Student: The target is the formate dehydrogenase F4B subunit from Rhizobium.

Target sequence: MSGHHHDAEAFLALVEQKRGQDTQRTPIQAAILTALELGIANDSRTFSRLLGISHALVLRELTALTERGDALHIVKRDERTLRTHYEPLAGAHPRTACINI

Starting nanobody, numbered sequentially: QVQLVESGGGLVQAGGSLRLSCAASGYTLGLFAVGWFRQAPGKEREGVAAMHLVEGTTLYADSVKGRFTISRDKGKNTVYLQMDSLKPEDTATYYCAAARSFDDLPNSDHWGQGTQVTVSS

Predicted starting complex, target first:
Amino acid sequence: MSGHHHDAEAFLALVEQKRGQDTQRTPIQAAILTALELGIANDSRTFSRLLGISHALVLRELTALTERGDALHIVKRDERTLRTHYEPLAGAHPRTACINI
Amino acid sequence: QVQLVESGGGLVQAGGSLRLSCAASGYTLGLFAVGWFRQAPGKEREGVAAMHLVEGTTLYADSVKGRFTISRDKGKNTVYLQMDSLKPEDTATYYCAAARSFDDLPNSDHWGQGTQVTVSS
């Protein structure tokens, strides 16, 4: 985890905004997408560690997100650890420069 | 430089209610497990209630279940403890703490100064 610092309250506000945009998303699903858009996590283990949410629960929510097929796709999965890497669907949203560092 | 500030403590008669607030500022991402602890004179600090601000999961000590409710404002990291049906044995200094997970809360590096709750018989 290198150099990314974001205000916790700002993160929570973005999660709630994303839930307002799609009422079918769980709080964890919205948080996965928010972290992805901010560039602070793009795999299940990093997200689990950063947010203090169990890896098993993160994987369950990722499966639900991919089954909808409208926000992200799986790039790879480590078969031994189940660490799962994901990316936004092509053309989904722009990155912002404020995410890095 | 995380700051946690409790408020809402005071003196109340048995059977009464109080609402505590924990306002958090100045911390990095991931301190989303927030909990209330209490300590009476001569006793060890004990967990009362906890919440994960993203998952929404809550935990309560058996001694307060049904009487205390932890909650939060949506999109914020302000956390509340509604205390109803208060008893003299609830008298203590109440602290909020923040950590990355529920398991880390008892040994958190981030605690408020505490707010006194006194329940008279």

Tutor: All structures and binding effects discussed here are computed predictions, not measurements.

Student: The binder's Arg100, in CDR3, hydrogen-bonds to the backbone of target Leu50. What does R100L do?

Tutor: Predicted binding is essentially unchanged, so the starting design remains the parent sequence. Leu100 rests against target Gly52, while binder Leu29 loses its backbone bond to target His6. Arginine seems dispensable here.

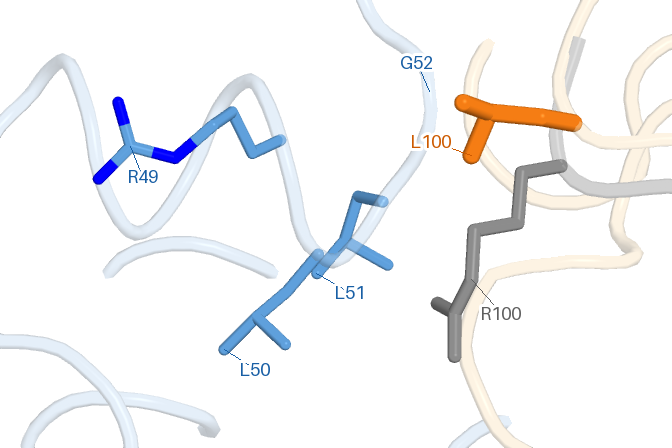
R100L near target Leu50 and Gly52, with the old side chain gray, the new one orange and target residues blue. Dashes in these pictures mark polar contacts in a single prediction; the text goes by what most predictions agree on, which may be fewer bonds.

Student: What about L29Y/V54W? Besides that backbone bond, Leu29 in CDR1 contacts target Phe11 and Ile40, and Val54 in CDR2 touches target Ile53.

Tutor: Predicted affinity falls sharply, and no reliable binding pose emerges. Either larger ring might crowd the interface, but this variant cannot tell us which.

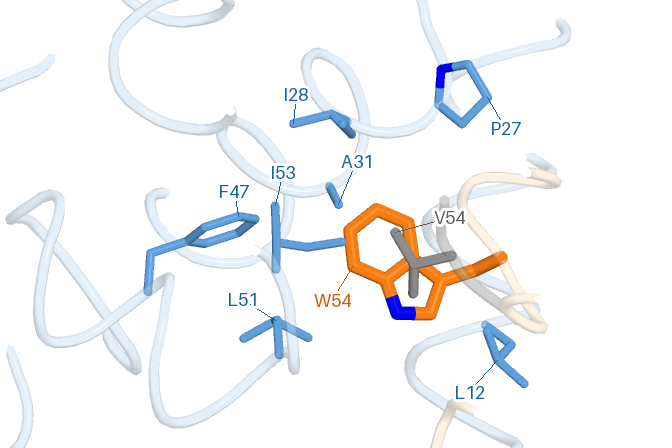
V54W with target Ile28, Leu51 and Ile53.

Student: And L29F, replacing the same leucine beside target His6, Phe11 and Ile40?

Tutor: Predicted binding is improved, and this becomes the parent sequence. Phe29 gives up the His6 bond but reaches target Leu51 as well as Phe11 and Ile40, probably filling that hydrophobic patch better. In the binder's framework, Lys74 gains a salt bridge to target Glu16, and Asn77 meets target Glu9.

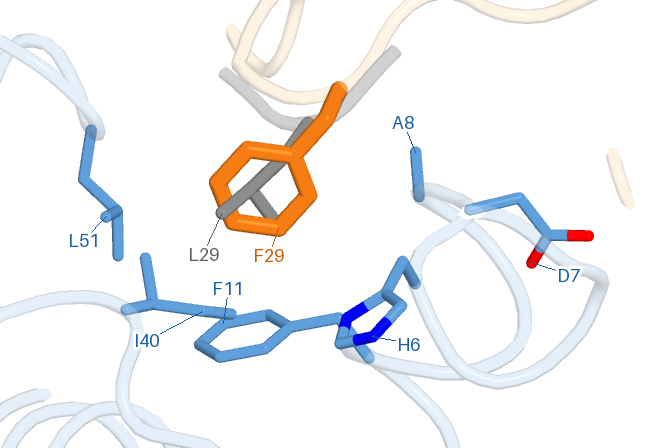
L29F among target Phe11, Ile40 and Leu51.

Student: Phe32 in CDR1 sits against target Ala8, Phe11, Leu12 and Leu51. How does F32L fare?

Tutor: It ranks far lower. Leu32 keeps Leu12 and Leu51 but loses Ala8 and Phe11, and binder Arg100 loses its hydrogen bond, although new contacts form elsewhere. Leucine is apparently too small to span this site.

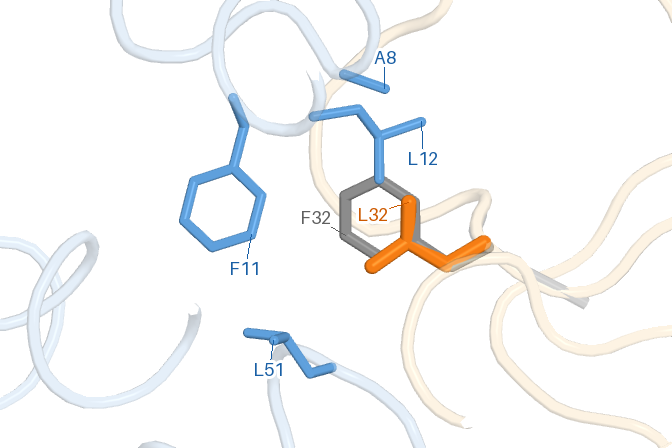
F32L among target Ala8, Phe11, Leu12 and Leu51.

Student: What happens with F29L/S108A? Phe29 covers target Phe11, Ile40 and Leu51, while Ser108 in CDR3 has no consistent contact.

Tutor: The variant underperforms in silico. Leu29 touches only target Phe11 and Leu50, the new Lys74 salt bridge and Asn77 contact disappear, and Ala108 stays off the target. Losing the ring is the likelier cause, though the substitutions are not separated here.

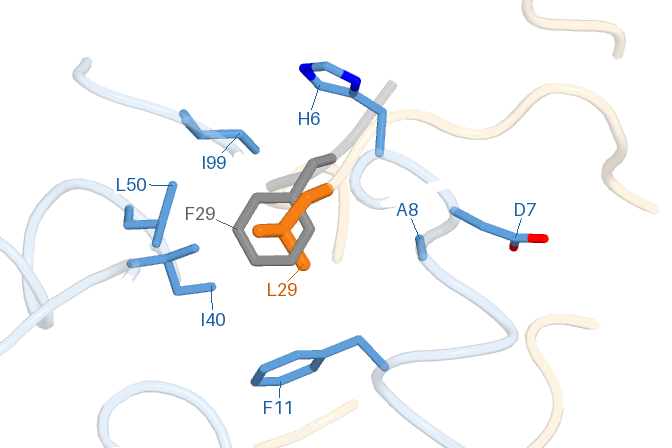
F29L beside target Phe11, Ile40 and Leu50.

Student: Tyr27 in CDR1 leans on target Ala8. What about Y27M?

Tutor: This is predicted to bind more tightly and becomes the parent sequence. Met27 makes a backbone-to-backbone hydrogen bond with Ala8. A flexible side chain may help the loop settle, but Tyr27 forms that bond in both preceding variants, so it is an incomplete explanation.

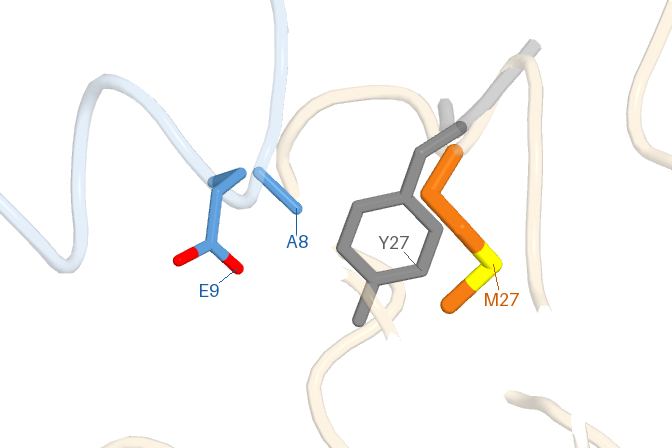
Y27M next to target Ala8 and Glu9.

Student: In this parent, Phe29 contacts target His6, Phe11, Ile40, Leu50 and Leu51. What does F29L do alone?

Tutor: Predicted binding is reduced. Leu29 retains His6, Phe11 and Leu50 but misses Ile40 and Leu51, supporting the idea that the ring's reach matters.

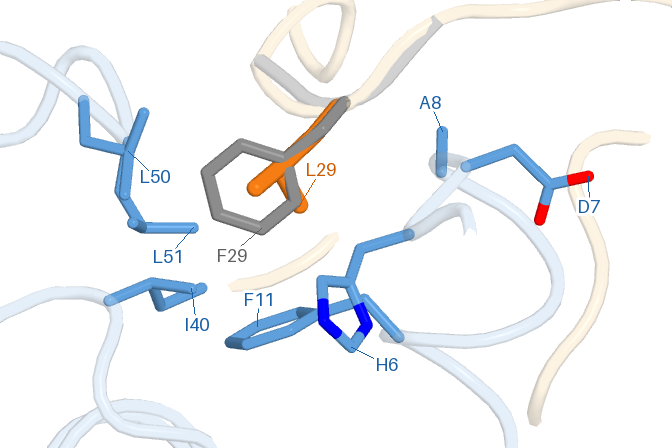
F29L with target Phe11, Ile40, Leu50 and Leu51.

Student: And F29Y/S101L, changing that same phenylalanine along with Ser101 in CDR3, which grazes target Gly52?

Tutor: The pair ranks lower. Tyr29 loses target Leu51, and Leu101 lies against Gly52. New hydrogen bonds to the target backbone appear, but binder Val54 also leaves Leu51 and the Lys74 salt bridge breaks. The binder seems to shift, and either substitution could be responsible.

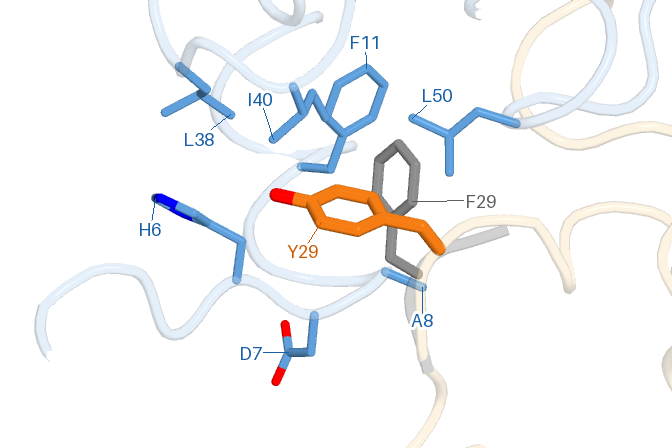
F29Y near target His6, Phe11, Ile40 and Leu50.

Student: What does F32Y do where Phe32 meets target Ala8, Phe11, Leu12 and Leu51?

Tutor: Predicted affinity falls. Tyr32 keeps those neighbors and hydrogen-bonds to the Ala8 backbone, but binder Met27 loses its own bond to Ala8. The hydroxyl may simply trade one bond for another while bringing polarity into a hydrophobic site.

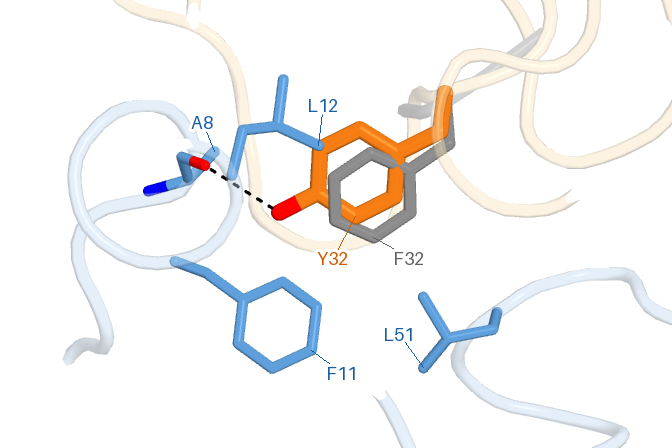
F32Y with target Ala8, Phe11, Leu12 and Leu51.

Student: How about G56E/R100N? Gly56 in CDR2 has no lasting contact, and Arg100 now only brushes target Arg49 through Gly52.

Tutor: It outperforms the parent sequence in silico and replaces it. Glu56 forms a salt bridge with target Arg19 and touches Pro27, though it also approaches the like-charged Glu16. Asn100 hydrogen-bonds to the backbone of target Arg49 and Leu50, which plausibly suits a short amide. Either substitution, or both, could supply the gain.

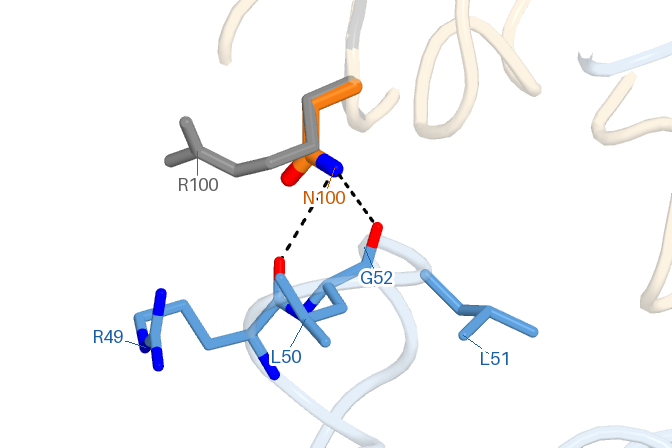
R100N alongside target Arg49 and Leu50.

Student: The binder's Val54 nestles against target Leu51 and Ile53. What about V54Y?

Tutor: Predicted binding is greatly reduced, with no dependable pose. Together with the earlier tryptophan variant, this suggests there is too little room for a large ring.

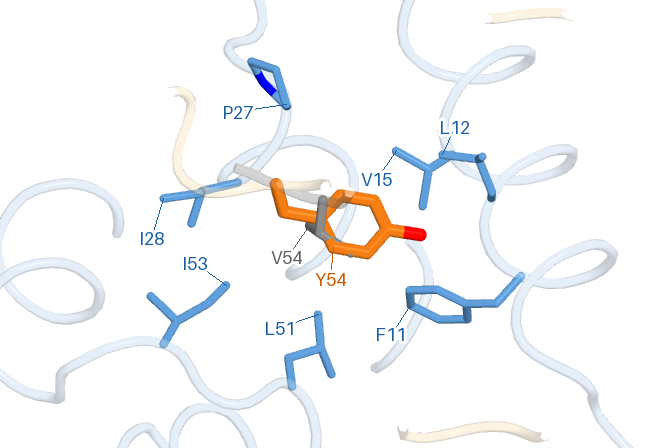
V54Y among target Leu12, Ile28, Leu51 and Ile53.

Student: What about L53I/S101F? Leu53 in CDR2 contacts target Leu12, and Ser101 now rests on target Gly52.

Tutor: This ranks far lower, and the binder cannot be placed with confidence. No contacts are available to show whether the altered branching or the added ring is at fault.

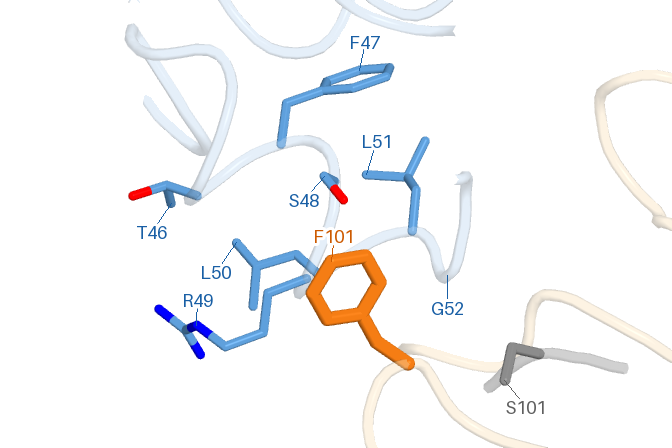
S101F laid onto the earlier design's pose, near target Ser48 and Gly52.

Student: And G30W/F32H? Gly30 in CDR1 skims target Leu50, while Phe32 contacts target Ala8, Phe11, Leu12 and Leu51.

Tutor: Predicted affinity falls steeply. Trp30 still hardly reaches Leu50, and His32 loses Phe11, although binder Phe29 gains a backbone bond to target His6. The smaller, more polar histidine is a likely cause, echoing F32L, but the tryptophan may contribute.

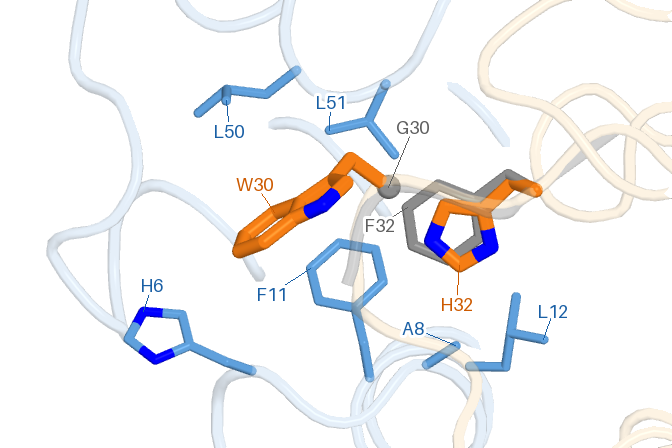
G30W/F32H with target Phe11, Leu12, Leu50 and Leu51.

Student: What does S101F do by itself, replacing the serine against target Gly52?

Tutor: It is predicted to bind far more weakly, again without a credible pose. A rigid ring probably fits poorly against this stretch of target backbone. That could account for the L53I/S101F result, leaving the effect of L53I unknown.

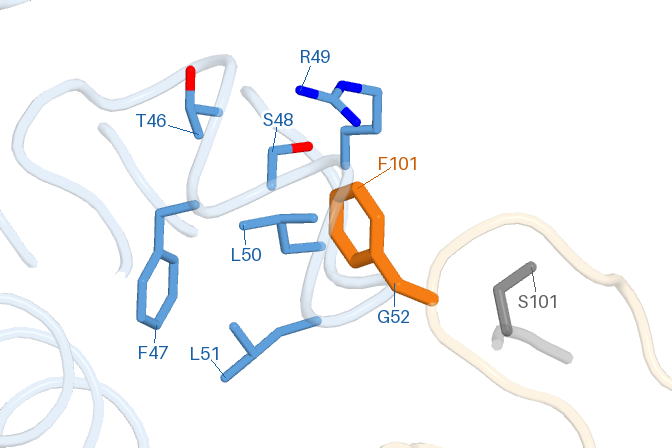
S101F laid onto the earlier design's pose, beside target Ser48 through Gly52.

Student: What about L53F/S101R, at the positions touching target Leu12 and Gly52, respectively?

Tutor: Predicted binding is about the same, so the parent sequence stays. Phe53 keeps the Leu12 contact, and Arg101 keeps Gly52 while hydrogen-bonding to the backbone of target Ser48. Binder Glu55 also reaches target Leu57, but these additions bring no evident benefit.

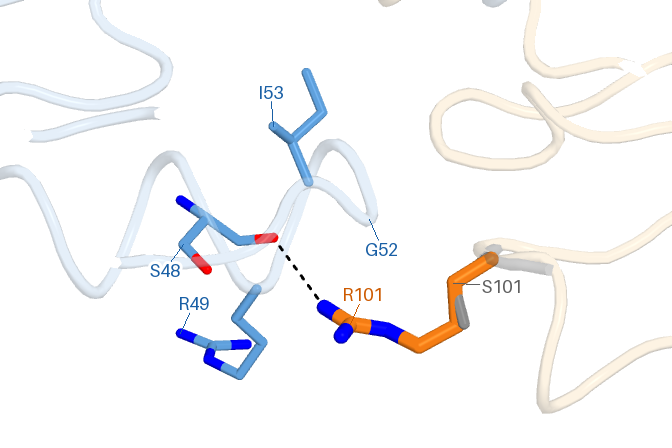
S101R near target Ser48 and Gly52.

Student: And S101R alone, at that contact with target Gly52?

Tutor: It ranks level with the parent sequence, which is retained. Arg101 touches Gly52 without the Ser48 bond. Its flexible chain can presumably bend away where phenylalanine cannot. The comparison also suggests that L53F is roughly neutral.

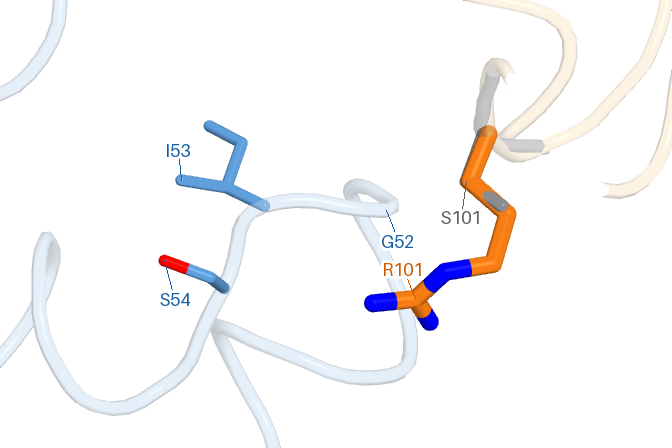
S101R beside target Gly52, Ile53 and Ser54.

Student: Phe29 currently contacts target His6, Phe11, Ile40 and Leu51. How does F29Y fare alone?

Tutor: It underperforms in silico. Tyr29 exchanges His6 and Leu51 for target Asp7 and Leu50. The Lys74 salt bridge breaks, and binder Arg72 approaches the like-charged target Arg19. Accommodating the hydroxyl seems to displace the binder, and may also explain the F29Y/S101L result.

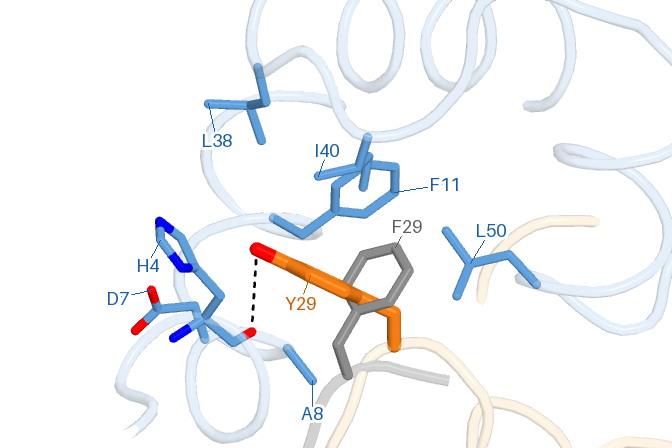
F29Y among target Asp7, Phe11, Ile40 and Leu50.

Student: Glu55 in CDR2 lies against target Ile28 and Ile53. What does E55L do?

Tutor: Predicted binding is reduced. Leu55 keeps both and adds target Leu57, so its own contacts do not explain the drop. The loop may shift, since binder Val54 leaves target Ile53 for Leu12 and binder Glu56 loses target Pro27.

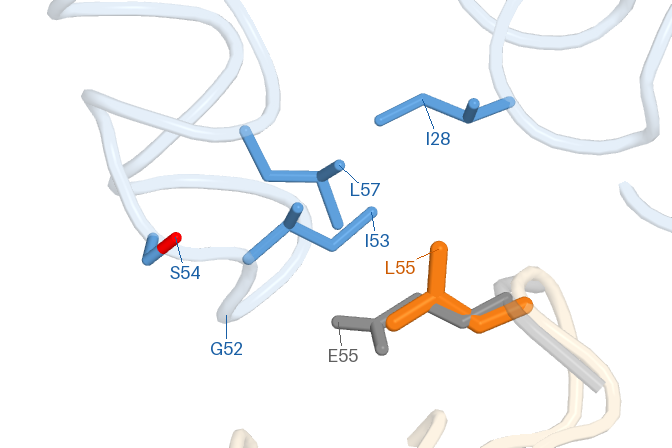
E55L with target Ile28, Ile53 and Leu57.

Student: And E55G, removing that side chain from target Ile28 and Ile53?

Tutor: Predicted affinity falls. Gly55 makes only glancing contact with target Pro27 and Ile28. Considering leucine too, glutamate may offer a useful combination: a stem that packs and a tip suited to water.

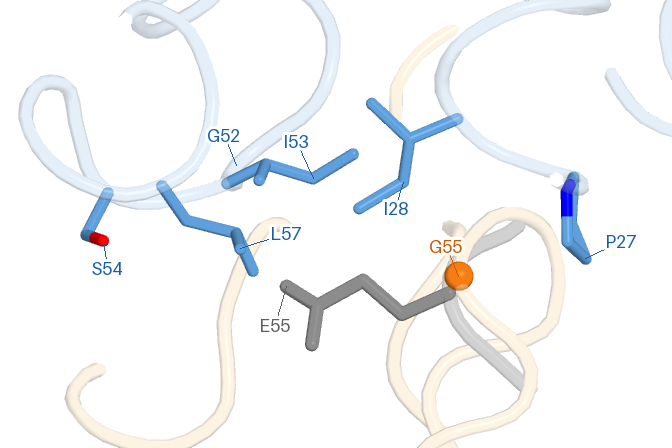
E55G near target Pro27, Ile28 and Ile53.

Student: Which design comes out best overall?

Tutor: The one carrying Y27M/L29F/G56E/R100N. It ranks far higher than the starting nanobody, with a confidently predicted interface.

Final sequence: QVQLVESGGGLVQAGGSLRLSCAASGMTFGLFAVGWFRQAPGKEREGVAAMHLVEETTLYADSVKGRFTISRDKGKNTVYLQMDSLKPEDTATYYCAAANSFDDLPNSDHWGQGTQVTVSS

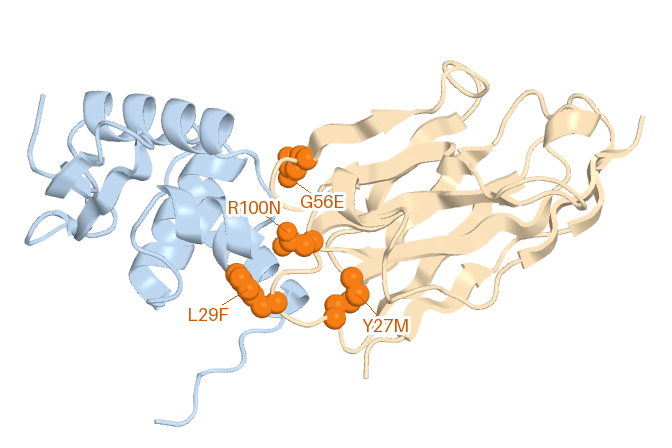
The final complex, with the target pale blue, the binder pale orange and side chains that differ from the start as orange spheres.

Student: So what does this target want from a binder?

Tutor: The predictions favor phenylalanines at binder positions 29 and 32, covering the hydrophobic surface of target Phe11, Leu12, Ile40 and Leu51. Leucine and tyrosine both rank lower at either position. Nearby, methionine is preferred to tyrosine at 27, where the backbone bonds to target Ala8.

In CDR2, they favor a hydrophobic residue at 53 against target Leu12, compact valine at 54, and glutamate at 55 over target Ile28 and Ile53. Binder His52, never varied, bonds to the backbone of target Leu51 and Gly52.

Around that core, they favor Glu56 and Asn100 as a pair, reaching target Arg19 and the backbone of Arg49 and Leu50, with framework Lys74 bridging to target Glu16. Position 101 accepts serine or arginine. The predictions argue most strongly against shrinking Phe32 or putting a bulky ring at binder position 54 or 101.